# Editing a minibinder against TrbH

The target is the conjugal transfer protein TrbH from Pasteurellaceae.

Target sequence: MKKFILSIMCIVLVGCSSKFGNYSNASVDISSAMAQDVTEQLNSFYSPATTLFKFKNSIPPSDHFGLMLQDNLRQKGFAIQLKVVNSNTGNNQDIGLSTLPLSYIVDKLDTKSYRVTVYLPEAIFSRAYSIDEGKFQKIGNWVKGN

Starting binder: SPELEAALARLAPWLAGLEEILPGYSDEDVEKMLKLREFIARNIDPDDPEAPTVLGYYEVVKAEYERRKAQ

Modelled complex:
């Protein structure tokens, strides 16, 4: 009984401590290729005409994926809101705006493989990538959760 | 201001991308995009580091809307 209760508490604590961000050390070129692929996926489901992406994680200068994702989305015409203290998101709903909180995890699966997971209110998108003989490759199809 | 000019220079590739895609949108979508960009522009603090970006996007979308309206 006591061991079971402690195990439940540990599982709950682990489950509540997720952090978004880039945990890979992917080069600029690899990060750019992954960000381009994520941008194309997002653009296939969301219209730049009505969509504001609100980034929930900060994007430090060392996060080449996050920097390129913002750049690519802005070039596609999406409205972007970075993580700031003031809140204008409540007013966006008055004009038919789709304000979508967005966060991501980029992790390294092995020495030549990476994974990107993008979290949105109604969907989780995930895809793996490999470097084969110096060539960037997309592995399989996008996996959509929720 | 020199800070605004530098911010607009940083924006150039983004605004060029927007100008490239706008002709492919319907009149209805351009109007929706203008409403979105106008709302954001009206509500942004002028001292926000993102203000030049917001204003630049608004002006590009507005110009396309006005070009279509003049046809």
């Amino acid at each position: 009984m006591k061991k079971f209760i402690l195990s439940i508490m540990c599982i709950v604590l682990v489950g509540c401590s997720s952090k978004f961000g880039n945990y890979s050390n992917a080069s600029v070129d690899i990060s750019s290729a992954m960000a381009q692929d994520v941008t194309e996926q997002l653009n296939s489901f969301y219209s730049p005409a009505t969509t504001l992406f609100k980034f929930k994680n900060s994007i430090p200068p060392s996060d080449h994926f996050g920097l390129m994702l913002q750049d690519n989305l802005r070039q596609k015409g999406f409205a972007i809101q970075l993580k700031v203290v003031n809140s204008n998101t409540g007013n966006n709903q008055d004009i038919g705006l789709s304000t979508l909180p967005l966060s991501y995890i980029v992790d390294k699966l092995d020495t030549k493989s990476y994974r990107v997971t993008v979290y949105l209110p109604e969907a989780i998108f995930s895809r793996a990538y490999s470097i084969d003989e110096g060539k960037f490759q997309k592995i399989g199809n996008w996996v959509k959760g929720n | 201001s020199p800070e605004l000019e530098a911010a607009l220079a940083r924006l150039a590739p983004w605004l060029a991308g927007l100008e490239e895609i706008l002709p492919g949108y319907s009149d209805e979508d351009v109007e929706k995009m203008l409403k979105l960009r106008e709302f954001i522009a009206r509500n942004i603090d002028p001292d926000d580091p993102e203000a030049p970006t917001v204003l630049g996007y608004y002006e590009v979308v507005k110009a396309e809307y006005e070009r279509r309206k003049a046809q």

All structures and binding effects here come from prediction, not from laboratory measurement.

## Y to I at position 25, K to Y at 32, R to G at 37

Problem: The binder's loop residue Y25 rests on target P48. In its second helix, K32 touches target T50, while R37 meets target A79 and hydrogen-bonds to the G77 and F78 backbone. Which way do these edits push predicted binding?

Solution: Sharply downward. No reliable complex emerges, and the blame cannot be divided among the edits. The starting design remains the incumbent, the best so far.

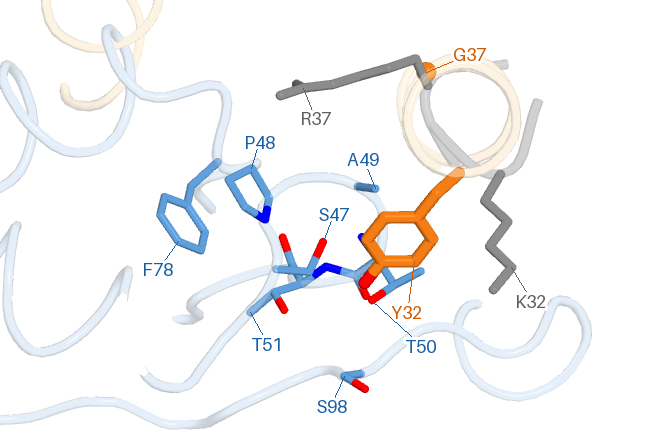
K to Y at 32 and R to G at 37, overlaid on the earlier pose near target T50 and F78, with old side chains gray, new ones orange and target residues blue. Only one of the repeated predictions is pictured each time, with dashes for its possible hydrogen bonds; some don't hold up in repeat predictions, and the text doesn't count them.

## W to T at position 14

Problem: W14, in the binder's first helix, lies against target D71 and R74 and hydrogen-bonds to D71. Does threonine improve or worsen predicted binding?

Solution: It worsens it, leaving the pose uncertain. Threonine is probably too short to replace the indole's broad face and hydrogen bond.

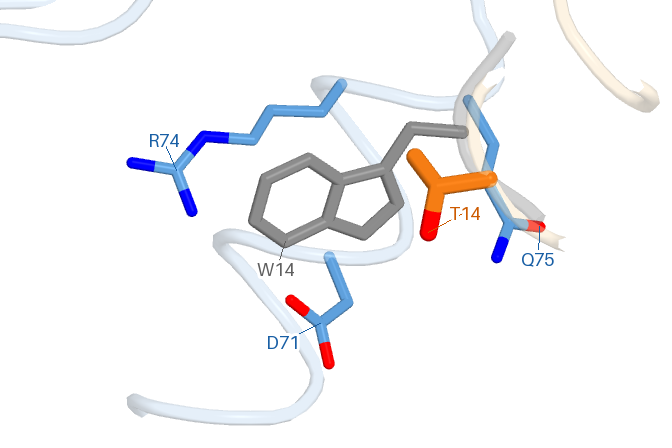
W to T at 14, beside target D71, R74 and Q75.

## K to E at position 32

Problem: Binder K32 leans on target T50. Does reversing its charge impair predicted binding?

Solution: Yes, severely, and the variant has no dependable pose. Lysine's long stem or positive charge may matter, though the contacts show no charged partner.

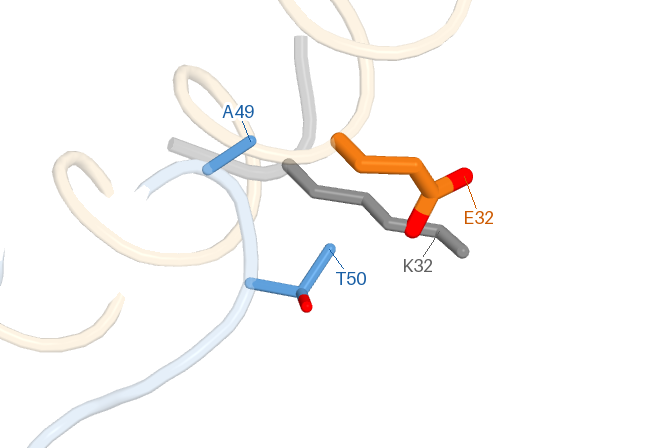
K to E at 32, near target A49 and T50.

## K to G at position 32

Problem: Glycine removes the side chain that meets target T50. In which direction does predicted binding move?

Solution: Downward, though less than with glutamate. The pose is again unresolved. Losing lysine's packing may hurt both variants, with negative charge perhaps costing extra.

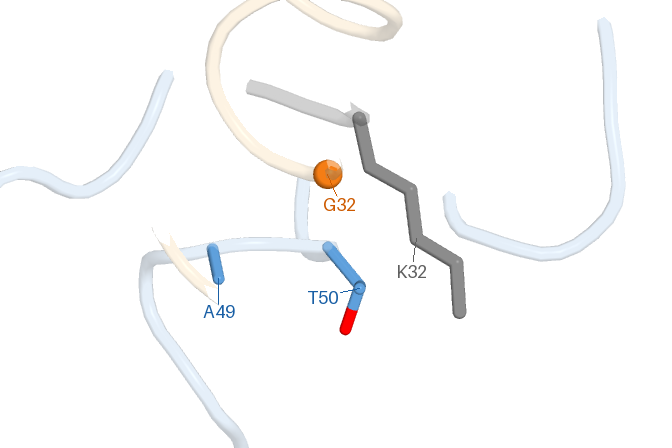
K to G at 32, near target A49 and T50.

## L to E at position 36, F to H at 39, E to K at 50

Problem: In the binder's second helix, L36 contacts target T50 and L97, and F39 contacts target I95. Third-helix E50 forms a salt bridge with target R74. Is predicted binding improved or worsened?

Solution: Greatly worsened, with no credible pose. Polar groups may suit the hydrophobic patch poorly, and lysine could repel target R74.

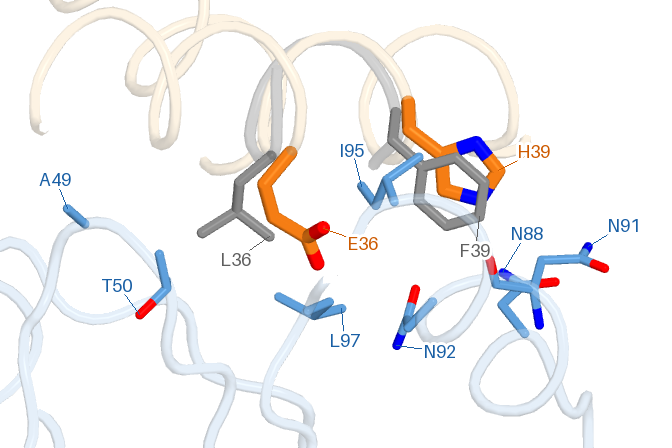
L to E at 36 and F to H at 39, overlaid on the earlier pose near target I95 and L97.

## L to E at position 36, F to H at 39, E to Q at 50

Problem: The same residues facing target T50, L97, I95 and R74 change, now with neutral glutamine at 50. Is predicted binding impaired?

Solution: Yes, heavily, again without a trustworthy complex. Repulsion from lysine cannot explain both results. The shared polar edits are suspects, but both variants also give up the salt bridge.

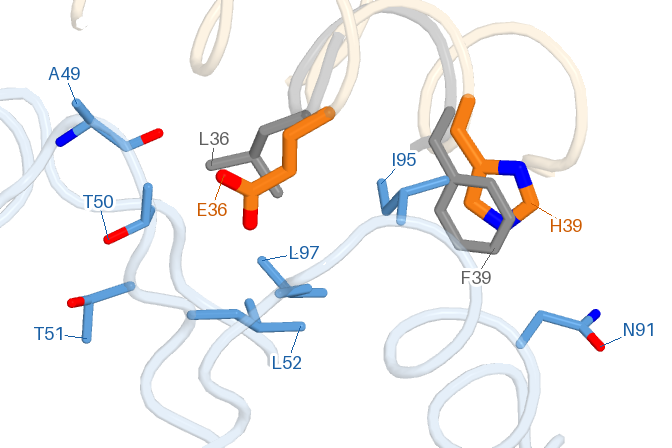
L to E at 36 and F to H at 39, overlaid on the earlier pose near target T50, I95 and L97.

## I to L at position 40

Problem: I40, in the binder's second helix, grazes target A79. Which way does leucine push predicted binding?

Solution: Strongly upward, and this variant becomes the incumbent. L40 brushes target L52 and A79, and binder M33 gains a backbone-to-backbone hydrogen bond with target A49. Such light contacts hardly explain the gain; leucine's greater helix preference may help seat the helix.

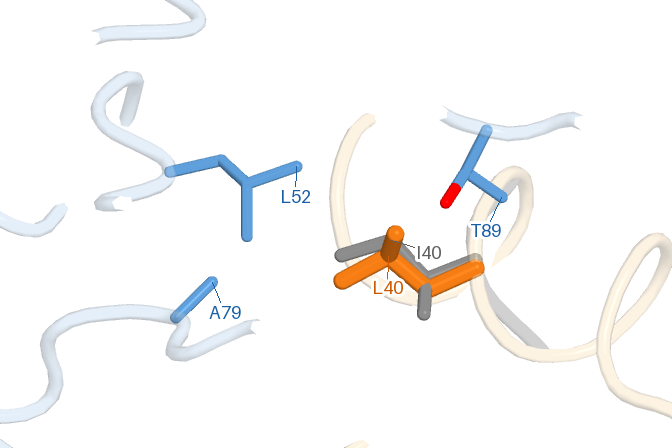
I to L at 40, near target L52 and A79.

## L to M at position 40

Problem: Binder L40 only skims target L52 and A79. Does methionine improve or worsen predicted binding?

Solution: It worsens it, so leucine stays. M40 packs more fully against both residues and binder D29 reaches target A49, but binder F39 loses a contact with target N92. More contact need not help, and methionine's flexibility may carry a cost.

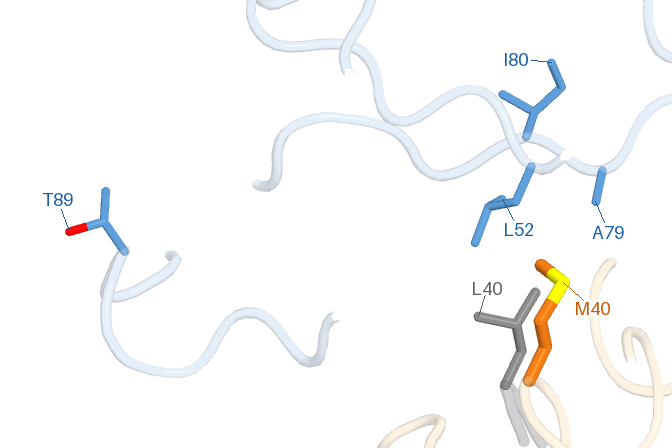
L to M at 40, near target L52 and A79.

## I to V at position 21

Problem: I21, in the binder's first helix, sits against target K76. Does shortening it impair predicted binding?

Solution: No, it improves it, and valine joins the incumbent. V21 lightly touches target Q75 and K76. Binder L18 gains a backbone-to-backbone hydrogen bond with target Q75, and binder Y25 bonds to the target's K76 backbone. Binder D29 meets target A49, while binder F39 leaves target N92. The smaller side chain may let the chains settle closer.

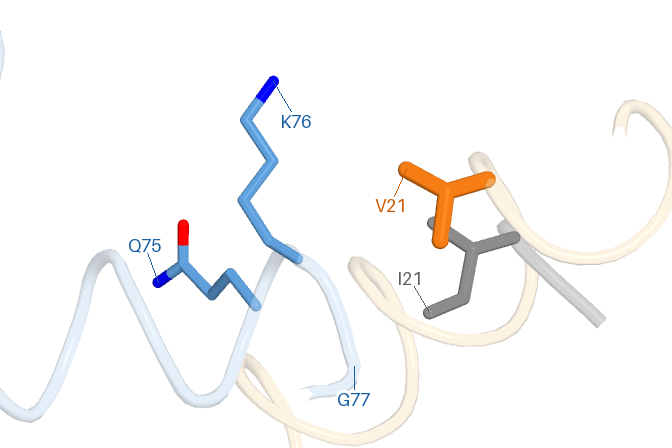
I to V at 21, beside target Q75, K76 and G77.

## L to Y at position 36

Problem: In the incumbent, L36 rests on target T50. In which direction does tyrosine move predicted binding?

Solution: Far downward, with no convincing pose. The rigid, hydroxyl-tipped ring may not fit where leucine does.

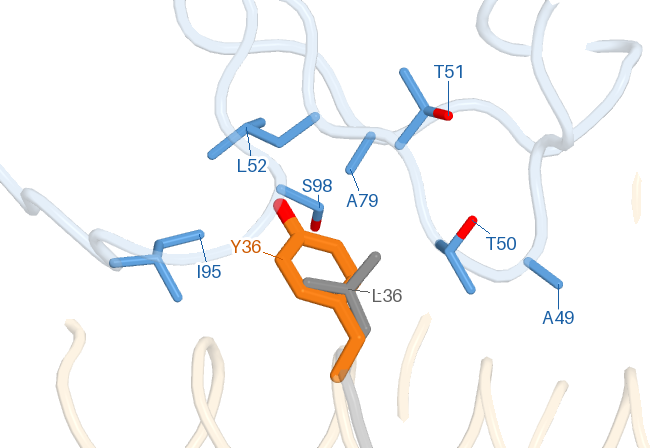
L to Y at 36, overlaid on the earlier pose near target T50, L52 and A79.

## G to A at position 17, R to W at 37, E to D at 50

Problem: The binder's first-helix G17 grazes target Q75. Its R37 meets target A79 and bonds to the G77 and F78 backbone, and its E50 pairs with target R74. Is predicted binding improved or worsened?

Solution: Improved, and all three edits enter the incumbent. A17 packs against target Q75, W37 against target A79 and L82, and D50 against target L82. Binder M33 and Y57 both reach target G77.

The salt bridge and R37's hydrogen bonds disappear, as do the backbone bonds of binder L18 and M33 and the contact of binder K32 with target T50. New packing seems to outweigh these losses, but no single edit can take the credit.

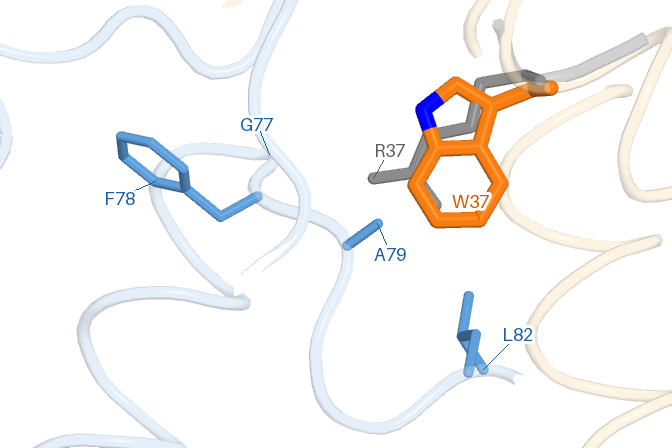
R to W at 37, with the old binder overlaid on the new pose, near target A79 and L82.

## M to L at position 33

Problem: M33, in the binder's second helix, nestles against target P48, A49 and G77. Does leucine impair predicted binding?

Solution: Yes, badly, and no firm pose remains. Spanning these target loops may require methionine's slender, unbranched chain.

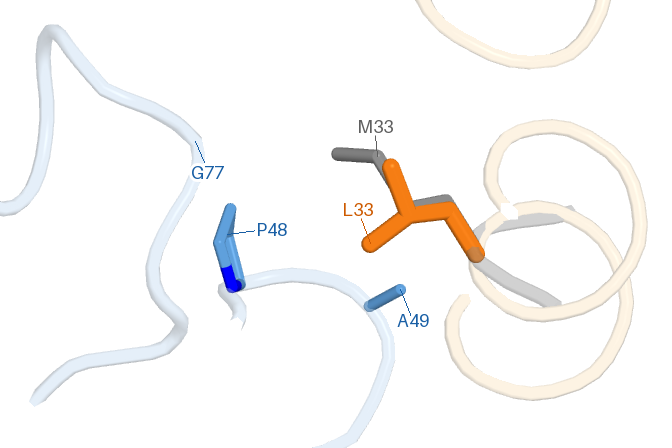
M to L at 33, overlaid on the earlier pose near target P48, A49 and G77.

## A to E at position 17

Problem: Binder A17 tucks against target Q75. Which way does glutamate push predicted binding?

Solution: Steeply downward, without a reliable complex. This spot accepts glycine and alanine, so a larger, charged group probably crowds it.

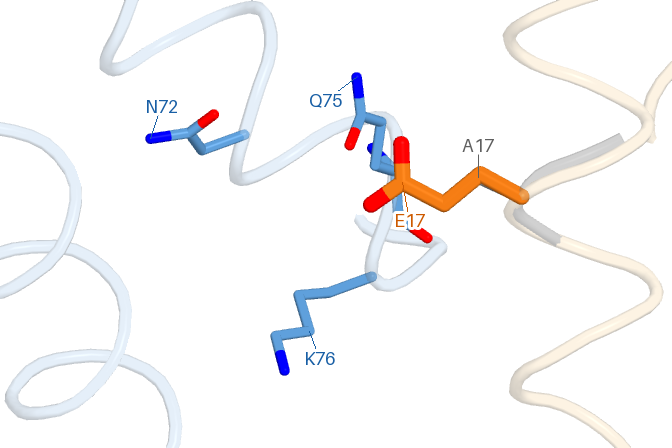
A to E at 17, overlaid on the earlier pose near target N72, Q75 and K76.

## W to R at position 37

Problem: Binder W37 covers target A79 and L82. Does restoring arginine improve or worsen predicted binding?

Solution: It worsens it greatly, and the pose becomes uncertain. This isolates tryptophan's value alongside A17 and D50, probably as a broad cover for hydrophobic surface. Arginine served in earlier designs, so the preference appears to depend on context.

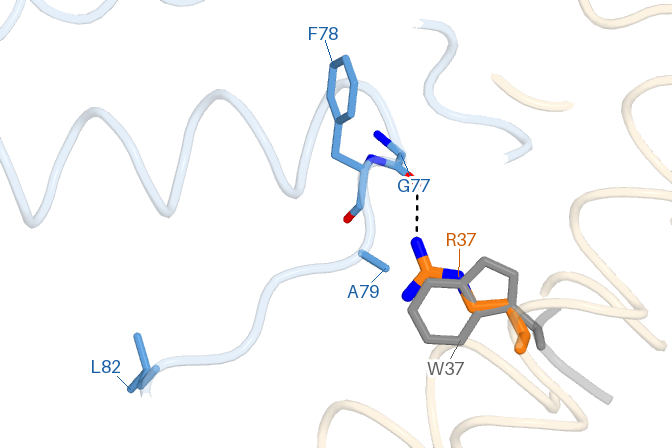
W to R at 37, beside target G77, F78, A79 and L82.

## D to S at position 29

Problem: D29, early in the binder's second helix, touches target A49. Does serine impair predicted binding?

Solution: Yes, severely, with no dependable pose. That modest contact does not explain the drop; aspartate's charge might help stabilize the start of the helix.

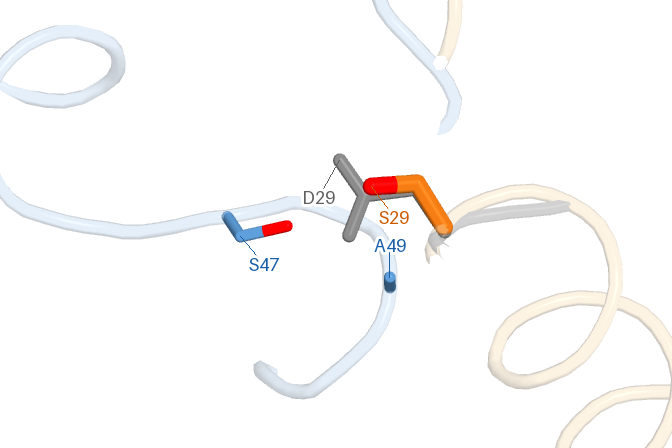
D to S at 29, overlaid on the earlier pose near target S47 and A49.

## L to Y at position 36, in the current incumbent

Problem: Binder L36 now lies against target L97 instead of T50. In which direction does tyrosine move predicted binding here?

Solution: Far downward, again leaving the complex unresolved. The same result in both settings suggests that this site favors a compact aliphatic side chain.

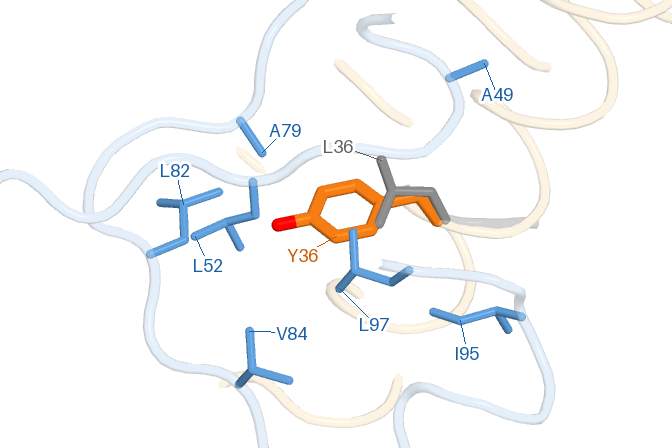
L to Y at 36, overlaid on the earlier pose near target L82, I95 and L97.

## D to T at position 29, M to F at 33, L to K at 40

Problem: Binder D29 touches target A49, binder M33 meets target P48, A49 and G77, and binder L40 now skims target L82 and K83. Is predicted binding improved or worsened?

Solution: Greatly worsened, with no credible pose. Phenylalanine may be too bulky, threonine lacks aspartate's charge, and lysine could repel target K83, but these effects cannot be separated.

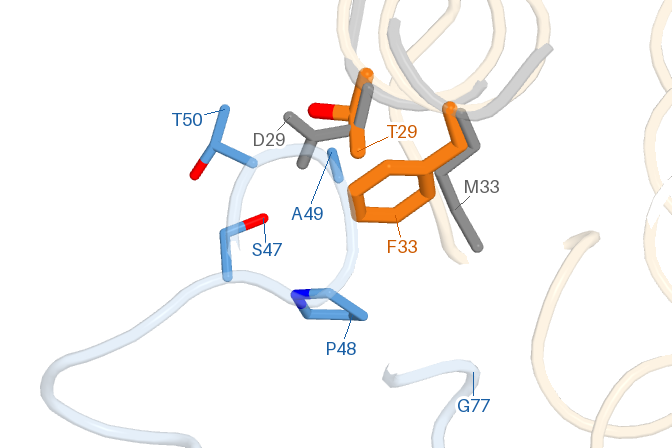
M to F at 33 and D to T at 29, overlaid on the earlier pose near target P48, A49 and G77.

## Y to W at position 25

Problem: Binder Y25 rests on target P48 and hydrogen-bonds to the target's K76 backbone. Does tryptophan impair predicted binding?

Solution: Yes, heavily, and no convincing pose is found. The larger ring lacks tyrosine's hydroxyl and probably cannot serve both partners.

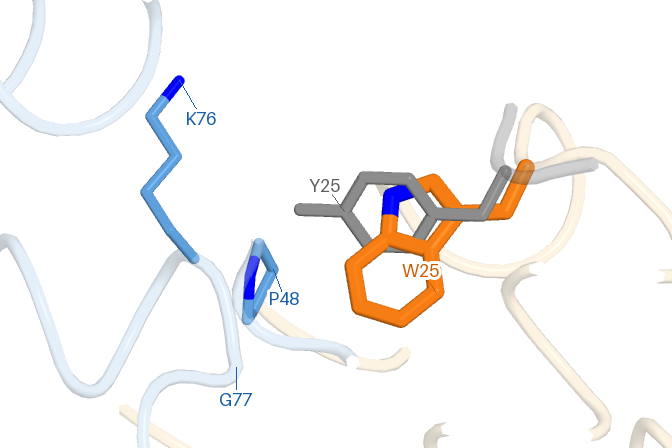
Y to W at 25, overlaid on the earlier pose near target P48, K76 and G77.

## What TrbH wants from a binder

The best design carries G to A at position 17, I to V at 21, R to W at 37, I to L at 40 and E to D at 50. It is predicted to bind far better than the start, with a confidently modelled interface.

Final binder: SPELEAALARLAPWLAALEEVLPGYSDEDVEKMLKLWEFLARNIDPDDPDAPTVLGYYEVVKAEYERRKAQ

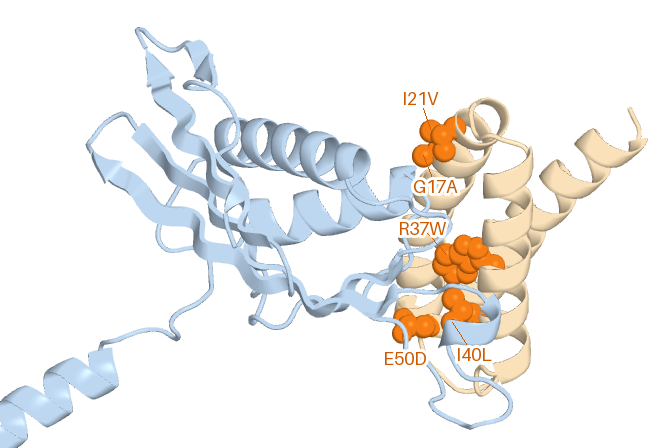
The whole final complex, with the target pale blue, the binder pale orange and side chains that differ from the start as orange spheres.

Along the target's D71 to K76 stretch, the predictions favor tryptophan at binder position 14, small residues at 17 and 21, and tyrosine at 25, linking target P48 to the K76 backbone.

In the second helix they favor aspartate at 29 beside target A49, flexible methionine at 33 between the target loops, leucine at 36 against target L97, tryptophan at 37 over target A79 and L82, and leucine at 40.

Other contacts have no single-edit test behind them: binder F39 with target G90 and I95, binder N43 with target V85, binder D50 and V54 with target L82, and binder Y57 with target G77 and the R74 backbone.

The predictions argue against shrinking W14, enlarging Y25 or L36, placing glutamate at 17, and replacing K32 with glutamate or glycine, at least in the starting design. Even mild swaps at 29, 33 and 40 are predicted to cost binding, so shape appears to matter as much as hydrophobicity.